# Designing a minibinder against a DUF7674 domain

The site on this DUF7674 domain-containing protein from Pirellulaceae mixes aromatic rings with glutamates, spread over several helices and loops. A binder must cover the nonpolar patches while accommodating the charged and polar groups between them. The starting point was a helical minibinder of 81 residues.

Target sequence: MIDRAEMMQAIVSSCPAFAADYDAFVAEWKDESEIPYYLALGGFAQYVISLLETADRLRLQAAFEMIERLHIEGDKYVREAATTGILESLQNTSLHSQTKPDQFLEFLRPVSLRYWRKLEEFWEKGTIITDD

Starting binder: MKKAIKKVFKRPKVTANDVLNLLRQVAHDELVSGDEKKYLEDLKLLAKEVKENKELVKFFSEAFKSGQGKYFQDFKKVFDQ

Folding the sequences together gives this model.
Amino acid sequence: MIDRAEMMQAIVSSCPAFAADYDAFVAEWKDESEIPYYLALGGFAQYVISLLETADRLRLQAAFEMIERLHIEGDKYVREAATTGILESLQNTSLHSQTKPDQFLEFLRPVSLRYWRKLEEFWEKGTIITDD
Amino acid sequence: MKKAIKKVFKRPKVTANDVLNLLRQVAHDELVSGDEKKYLEDLKLLAKEVKENKELVKFFSEAFKSGQGKYFQDFKKVFDQ
């Protein structure tokens, strides 16, 4: 079970090219008693979009395998953070310049794809996103 | 989240994505704690900071037209005050 204290290190371990950005974030927040996880997850979402921009398929596969692990092995906090902190950010068209959110569809694993579709429905209809 | 919001807004540039991530964090902290007073206080501080930045006001004015979900609607209510 991946908890909120383990979440970011699990991400960095699976996606080591993100480590430099995450280390800079940690340095920025070193004097704080709590790290705002959603700011760190926003940084990871930007990293994932950068992989799409450079067509780095292997790192994209690793990123989405990690996101799938967060949805499967994460506790309640981590599962919600993966959906609203990562997937919701990836759907934000304002973060994409030469790319589109739909280009991620081929990389989404089964559980994360279900949450991706629930997010789309949430934005259209205001439905509540629930765990399975 | 008071310290985190203030720290982010001390940066020379604050993007709409920074604000969205702060909003998501505020909403998730309320979901976990149930502390509605702290939630509303954090939303008010975030709205105050956003209102002082013309580019962010422009972004959220458009986003409020199509944005859905409880935390986004709660933010809009605070923002309109």
């Amino acid at each position: 079970m991946i908890d909120r204290a383990e979440m970011m290190q699990a991400i960095v371990s699976s996606c080591p090219a993100f480590a430099a950005d995450y280390d800079a974030f940690v340095a920025e927040w070193k004097d704080e008693s709590e790290i705002p996880y959603y700011l760190a997850l926003g940084g990871f979402a930007q990293y994932v979009i950068s992989l799409l921009e450079t067509a780095d398929r292997l790192r994209l596969q690793a990123a989405f395998e990690m996101i799938e692990r967060l949805h499967i092995e994460g506790d309640k906090y981590v599962r919600e953070a993966a959906t609203t902190g990562i997937l919701e950010s990836l759907q934000n068209t304002s973060l994409h310049s030469q790319t589109k959110p739909d280009q991620f569809l081929e990389f989404l694993r089964p559980v994360s794809l279900r949450y991706w579709r629930k997010l789309e429905e949430f934005w259209e209809k205001g439905t509540i996103i629930t765990d399975d | 989240m008071k310290k985190a919001i203030k720290k982010v807004f001390k940066r020379p540039k604050v993007t709409a994505n920074d604000v969205l991530n702060l909003l998501r964090q505020v909403a998730h902290d309320e979901l976990v704690s149930g502390d509605e007073k702290k939630y509303l206080e954090d939303l008010k501080l975030l709205a105050k900071e956003v209102k002082e930045n013309k580019e962010l006001v422009k972004f959220f004015s458009e986003a409020f037209k199509s944005g859905q979900g409880k935390y986004f609607q709660d933010f809009k209510k605070v923002f309109d005050q």

Initially, binder helix 1 lay against the target's E28, W29 and E32, helix 2 ran past its Y38, L39, E80 and E88, and helix 5 also reached E88. Each variant was compared with the parent, the best design at that point. All structures and outcomes here were computed, and none was confirmed by experiment.

## 1. R24→D

The swap R24→D, in binder helix 2, was predicted to be severely damaging. The arginine had lain against the target's Y38, formed a salt bridge with E88, and hydrogen-bonded to S89 and the T84 backbone. The aspartate variant could not be placed reliably. A short, negative side chain probably could not replace those bonds and may have repelled E88.

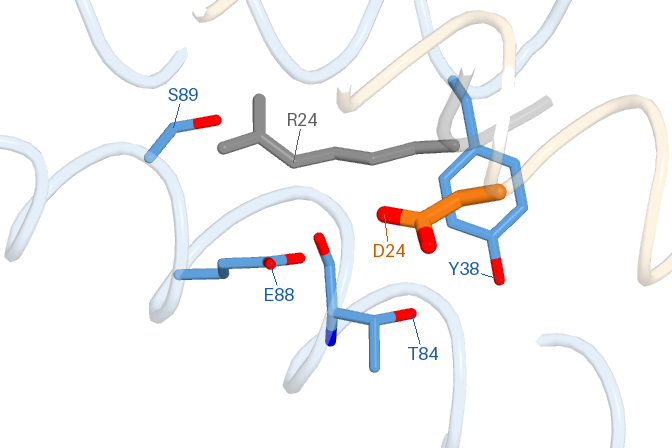
R24→D near the target's Y38, T84, E88 and S89, with the old side chain gray, the new one orange and target residues blue. Each close-up shows one of several predicted models, with close polar atoms joined by dashes; the description keeps to bonds found in a majority of the models.

## 2. L22→A

With L22→A in binder helix 2, predicted affinity was far lower. Leucine had rested against the target's L39, which alanine hardly reached. Binder R24 also lost its hydrogen bond to the target's T84 backbone and its close packing with E88. Shrinking this hydrophobic contact apparently loosened the neighbouring polar network too.

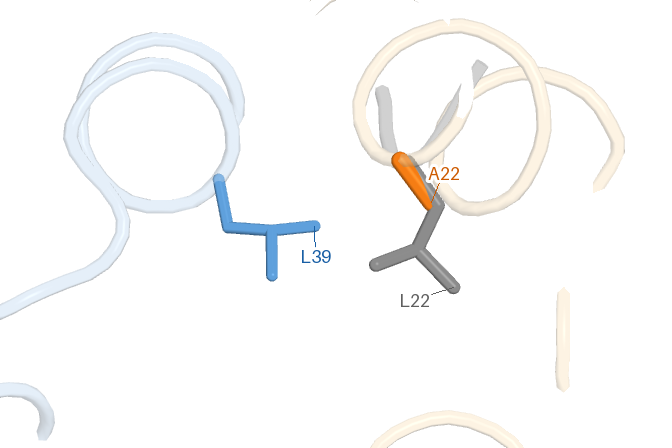
L22→A beside the target's L39.

## 3. V26→I

V26→I, also in binder helix 2, ranked far higher and became the parent. Neither side chain touched the target consistently, so the contacts did not explain the gain. Isoleucine's extra carbon may have improved packing within the binder.

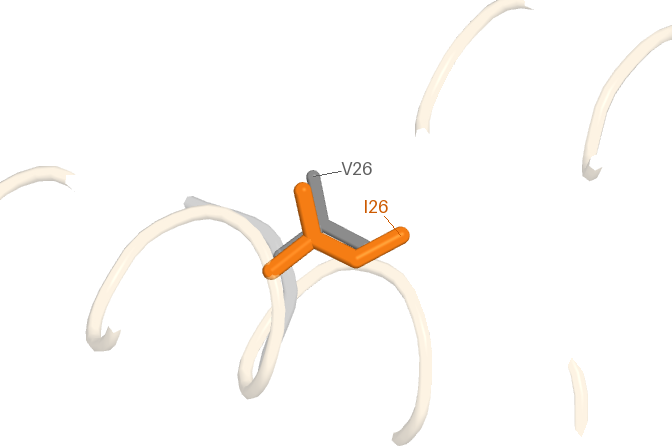
V26→I, with no target residue close enough to be drawn.

## 4. K38→I

After K38→I in binder helix 3, predicted binding was greatly reduced. The lysine had only grazed the target's E34, and isoleucine made no lasting contact. Losing a positive charge near an acidic loop may have mattered, but so faint a contact left the size of the drop unexplained.

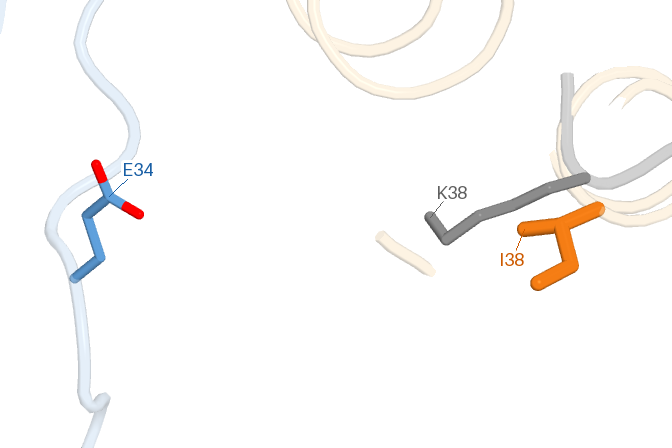
K38→I near the target's E34.

## 5. K7→F and R24→K

Pairing K7→F in binder helix 1 with R24→K in helix 2 ranked far lower. Phenylalanine lay against the target's F25, E28 and W29, but gave up lysine's salt bridge to E32 and hydrogen bond to the E28 backbone. K24 kept the bridge to target E88 and bonded to the T84 backbone, while losing the bond to S89. Binder R11 also lost its bridge to target E28. The lost polar pairings were a plausible cause, though neither swap was isolated.

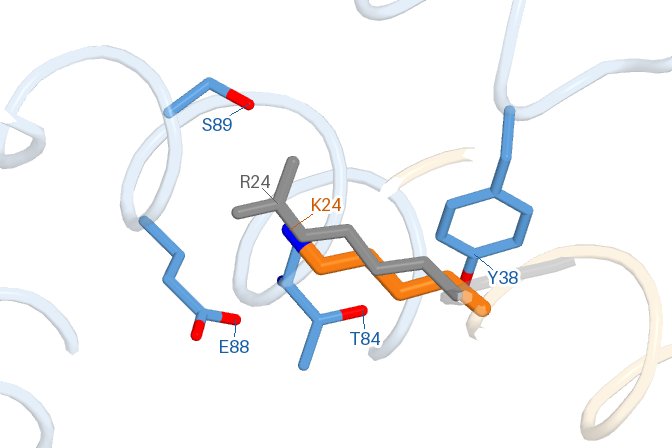
R24→K among the target's Y38, T84, E88 and S89.

## 6. A4→L

Predicted affinity fell sharply with A4→L in binder helix 1. Alanine had sat against the target's W29, and leucine reached both W29 and P36. However, binder K7 stopped resting on target E28, and binder Q25 on target P36. The larger side chain may have disturbed an already close fit.

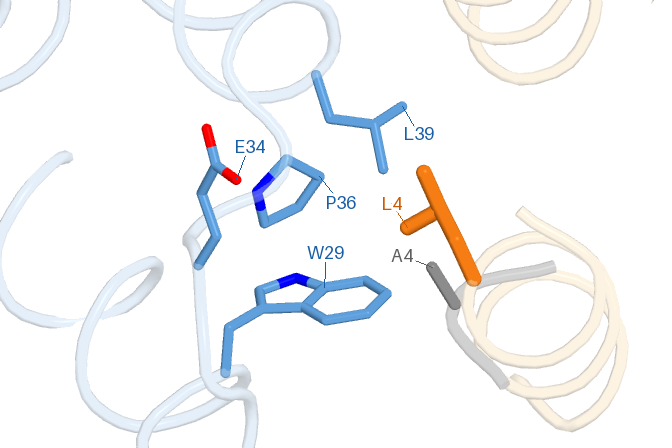
A4→L near the target's W29, E34, P36 and L39.

## 7. A4→G and Q68→M

A4→G in binder helix 1, together with Q68→M in helix 5, was predicted to be highly damaging. Glycine all but lost alanine's contact with the target's W29, while methionine kept glutamine's contact with W123 and added F122. Removing a methyl group and making helix 1 more flexible could explain the loss, but the two effects were not separated.

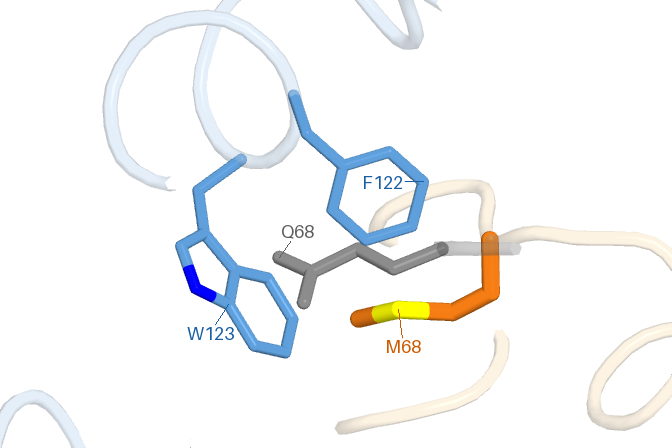
Q68→M beside the target's F122 and W123.

## 8. H28→N and Y71→R

With H28→N in binder helix 2 and Y71→R in helix 5, predicted binding was improved, and both swaps were carried forward. Asparagine kept histidine's contacts with the target's Y38, Y77 and E80, including the hydrogen bond to Y38, and added a bond to the Y77 backbone. Arginine turned tyrosine's hydrogen bond with target E88 into a salt bridge.

Elsewhere, the backbones of binder K2 and K3 gained bonds to target E34, while binder Q25 lost its bond to target Y77. Both swaps made chemical sense, and neither could be credited alone.

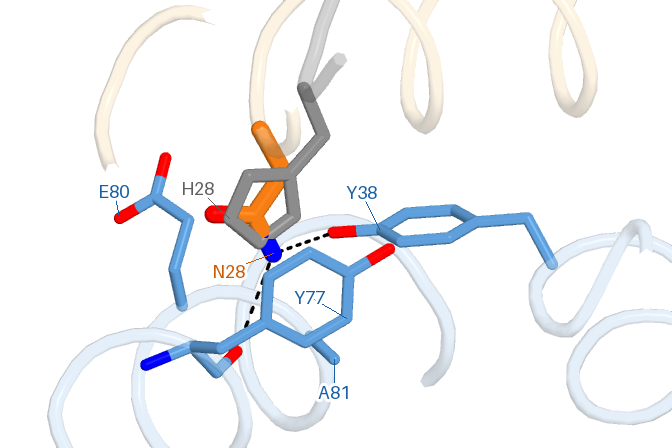
H28→N among the target's Y38, Y77, E80 and A81.

## 9. K3→V and K7→R

The variant combining K3→V and K7→R, both in binder helix 1, ranked lower. Arginine preserved lysine's salt bridge to the target's E32 and hydrogen bond to the E28 backbone. Valine touched target E32, whereas K3 had lain against E34. The backbone bonds from binder positions 2, 3 and 4 to target E34 all disappeared. The helix tip seemed less well seated, though either swap could have been responsible.

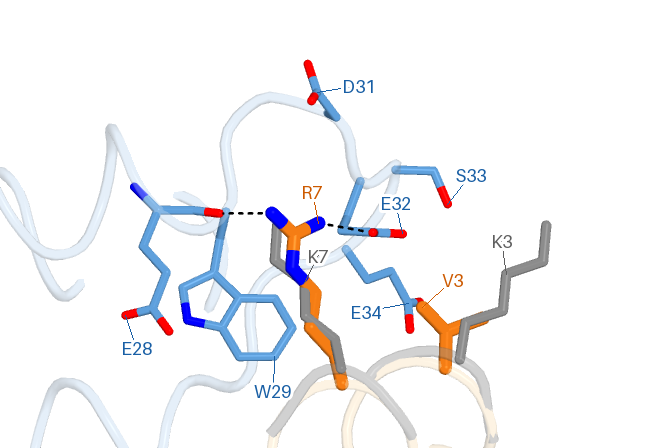
K7→R and K3→V along the target's E28, W29, D31, E32, S33 and E34.

## 10. R11→E

R11→E, in the binder loop after helix 1, gave a much lower predicted affinity. Arginine had formed a salt bridge with the target's E28, and glutamate put a negative charge beside it instead. Binder K2 and K3 also let go of target E34, suggesting that the repulsion unsettled the whole first helix.

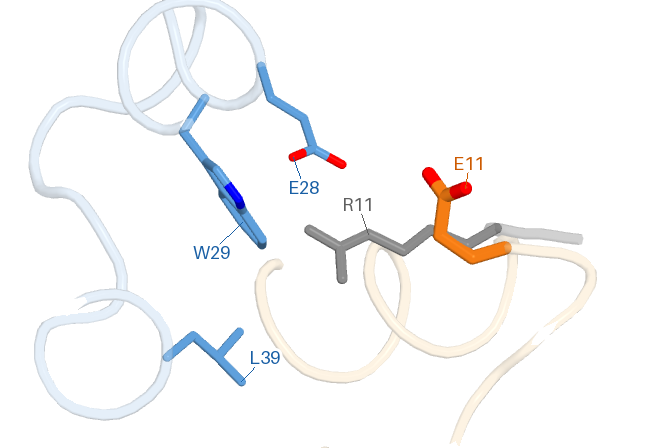
R11→E near the target's E28, W29 and L39.

## 11. L31→G

The swap L31→G in binder helix 2 ranked far below the parent. Leucine had lain against the target's K76 and E80, whose side-chain stems offer nonpolar surface, and glycine held neither. The binder settled in a different position, regaining some earlier contacts but losing those from K2 and K3 to target E34. Lost packing and a more flexible helix probably both contributed.

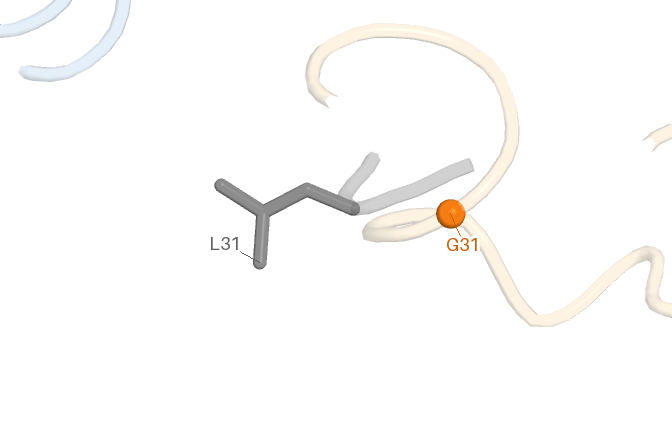
L31→G, with the old binder overlaid on the new pose and no target residue near enough to be drawn.

## 12. L22→F

For L22→F in binder helix 2, predicted binding was greatly reduced. Leucine had met the target's L39, but with phenylalanine no dependable arrangement of the complex emerged. Since alanine had also ranked poorly, the position appeared to need leucine's size and shape as well as nonpolar character.

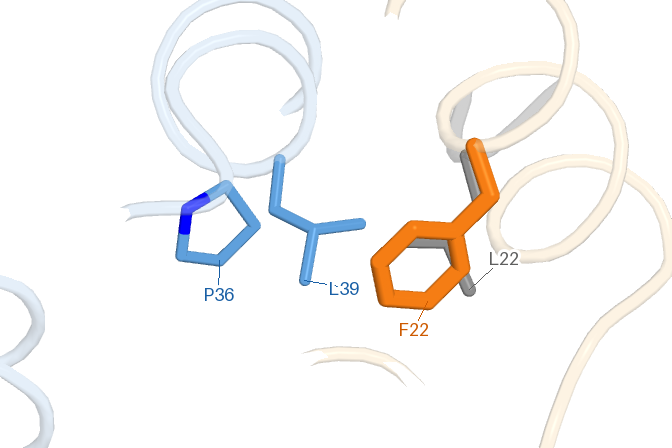
L22→F near the target's P36 and L39, with the variant overlaid on the earlier design's pose.

## 13. R11→W and L22→F

Combining R11→W in the binder loop with L22→F in helix 2 was predicted to be strongly damaging. Here phenylalanine did touch the target's L39, as leucine had. Tryptophan lay against target E28 and hydrogen-bonded to it, but the salt bridge was gone, as was the hold of binder K2 and K3 on target E34. Because L22→F had already ranked far lower alone, tryptophan's share was unclear.

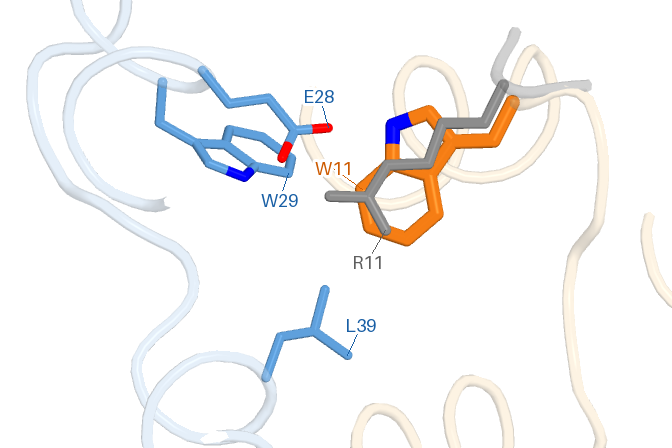
R11→W near the target's E28, W29 and L39.

## 14. L22→D

L22→D in binder helix 2 lowered predicted affinity steeply. The variant had no reliable placement, so its contacts could not be read. Replacing leucine with a carboxylate opposite the target's L39 would presumably remove a hydrophobic contact and bury a charge.

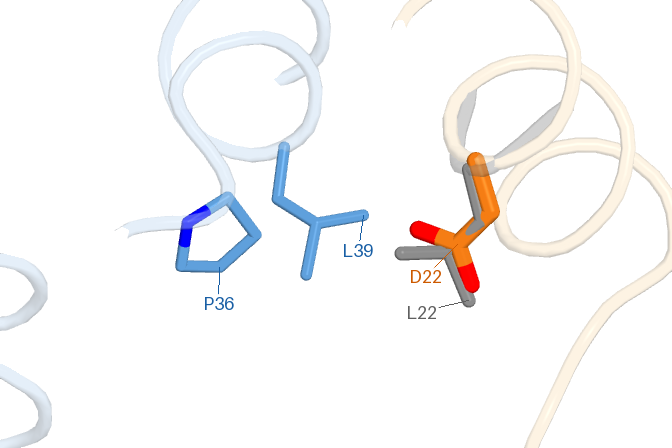
L22→D near the target's P36 and L39, with the variant superimposed on the earlier design's pose.

## 15. Q68→L

Q68→L in binder helix 5 was predicted to be advantageous and entered the parent. Glutamine had by now been touching the target's G126, whereas leucine lay against W123. Binder R71 gained contacts with target F122 and W123, and binder K70 with target G126. A nonpolar side chain probably seated helix 5 better on this aromatic patch. Methionine had also reached the patch, but only alongside A4→G, leaving its own merit unknown.

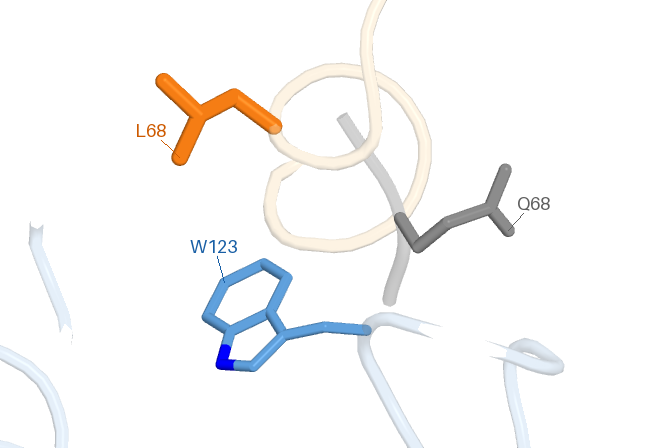
Q68→L beside the target's W123, with the old binder overlaid on the new pose.

## 16. R11→K and R24→I

Together, R11→K in the binder loop and R24→I in helix 2 ranked far lower. The arginines had formed salt bridges with the target's E28 and E88, respectively, and the variant's position on the target was uncertain. Lysine retained a charge, while isoleucine could neither pair with E88 nor bond to S89. That made R24→I the likelier cause, although this was not tested separately.

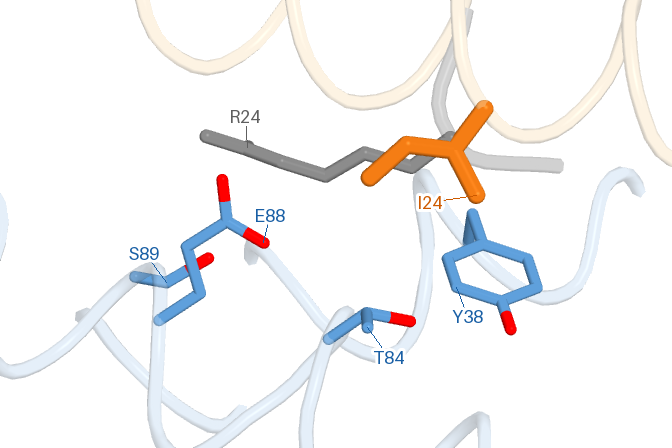
R24→I among the target's Y38, T84, E88 and S89.

## The resulting design

The best design was variant 15, carrying V26→I, H28→N, Q68→L and Y71→R. It ranked far higher than the starting binder, and its interface was predicted with confidence.

Final binder: MKKAIKKVFKRPKVTANDVLNLLRQIANDELVSGDEKKYLEDLKLLAKEVKENKELVKFFSEAFKSGLGKRFQDFKKVFDQ

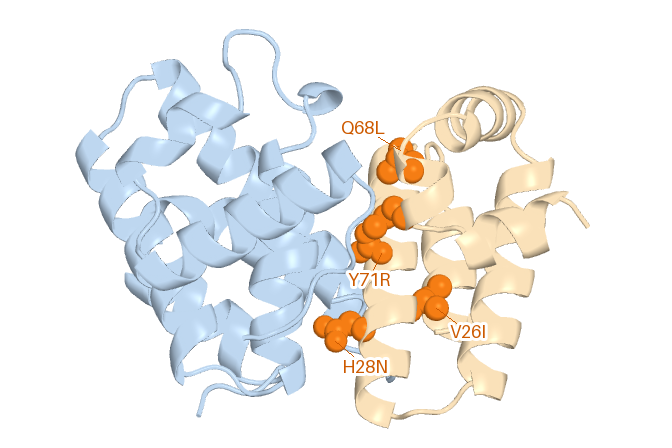
The final complex, with the target pale blue, the binder pale orange and side chains that differ from the start as orange spheres.

## What this target wants

The predictions favored positive side chains facing the target's glutamates: binder R24 at E88, R11 at E28 and, less conclusively, K7 at E32. They also favored closely fitted nonpolar groups, with binder A4 against target W29, L22 against L39, L31 against K76 and E80, and L68 against W123.

Binder N28, bonding to target Y38 and Y77, and R71, bridging to target E88, were favored as a pair. Binder Q25 and the tip of helix 1 supplied hydrogen bonds along the target's E34–Y38 stretch, though Q25 was never varied. Binder I26 and K38 were preferred despite little or no direct contact.

The predictions argued against acidic residues at binder positions 11, 22 and 24, extra bulk at 4 or 22, and trimming the leucines at 22 or 31.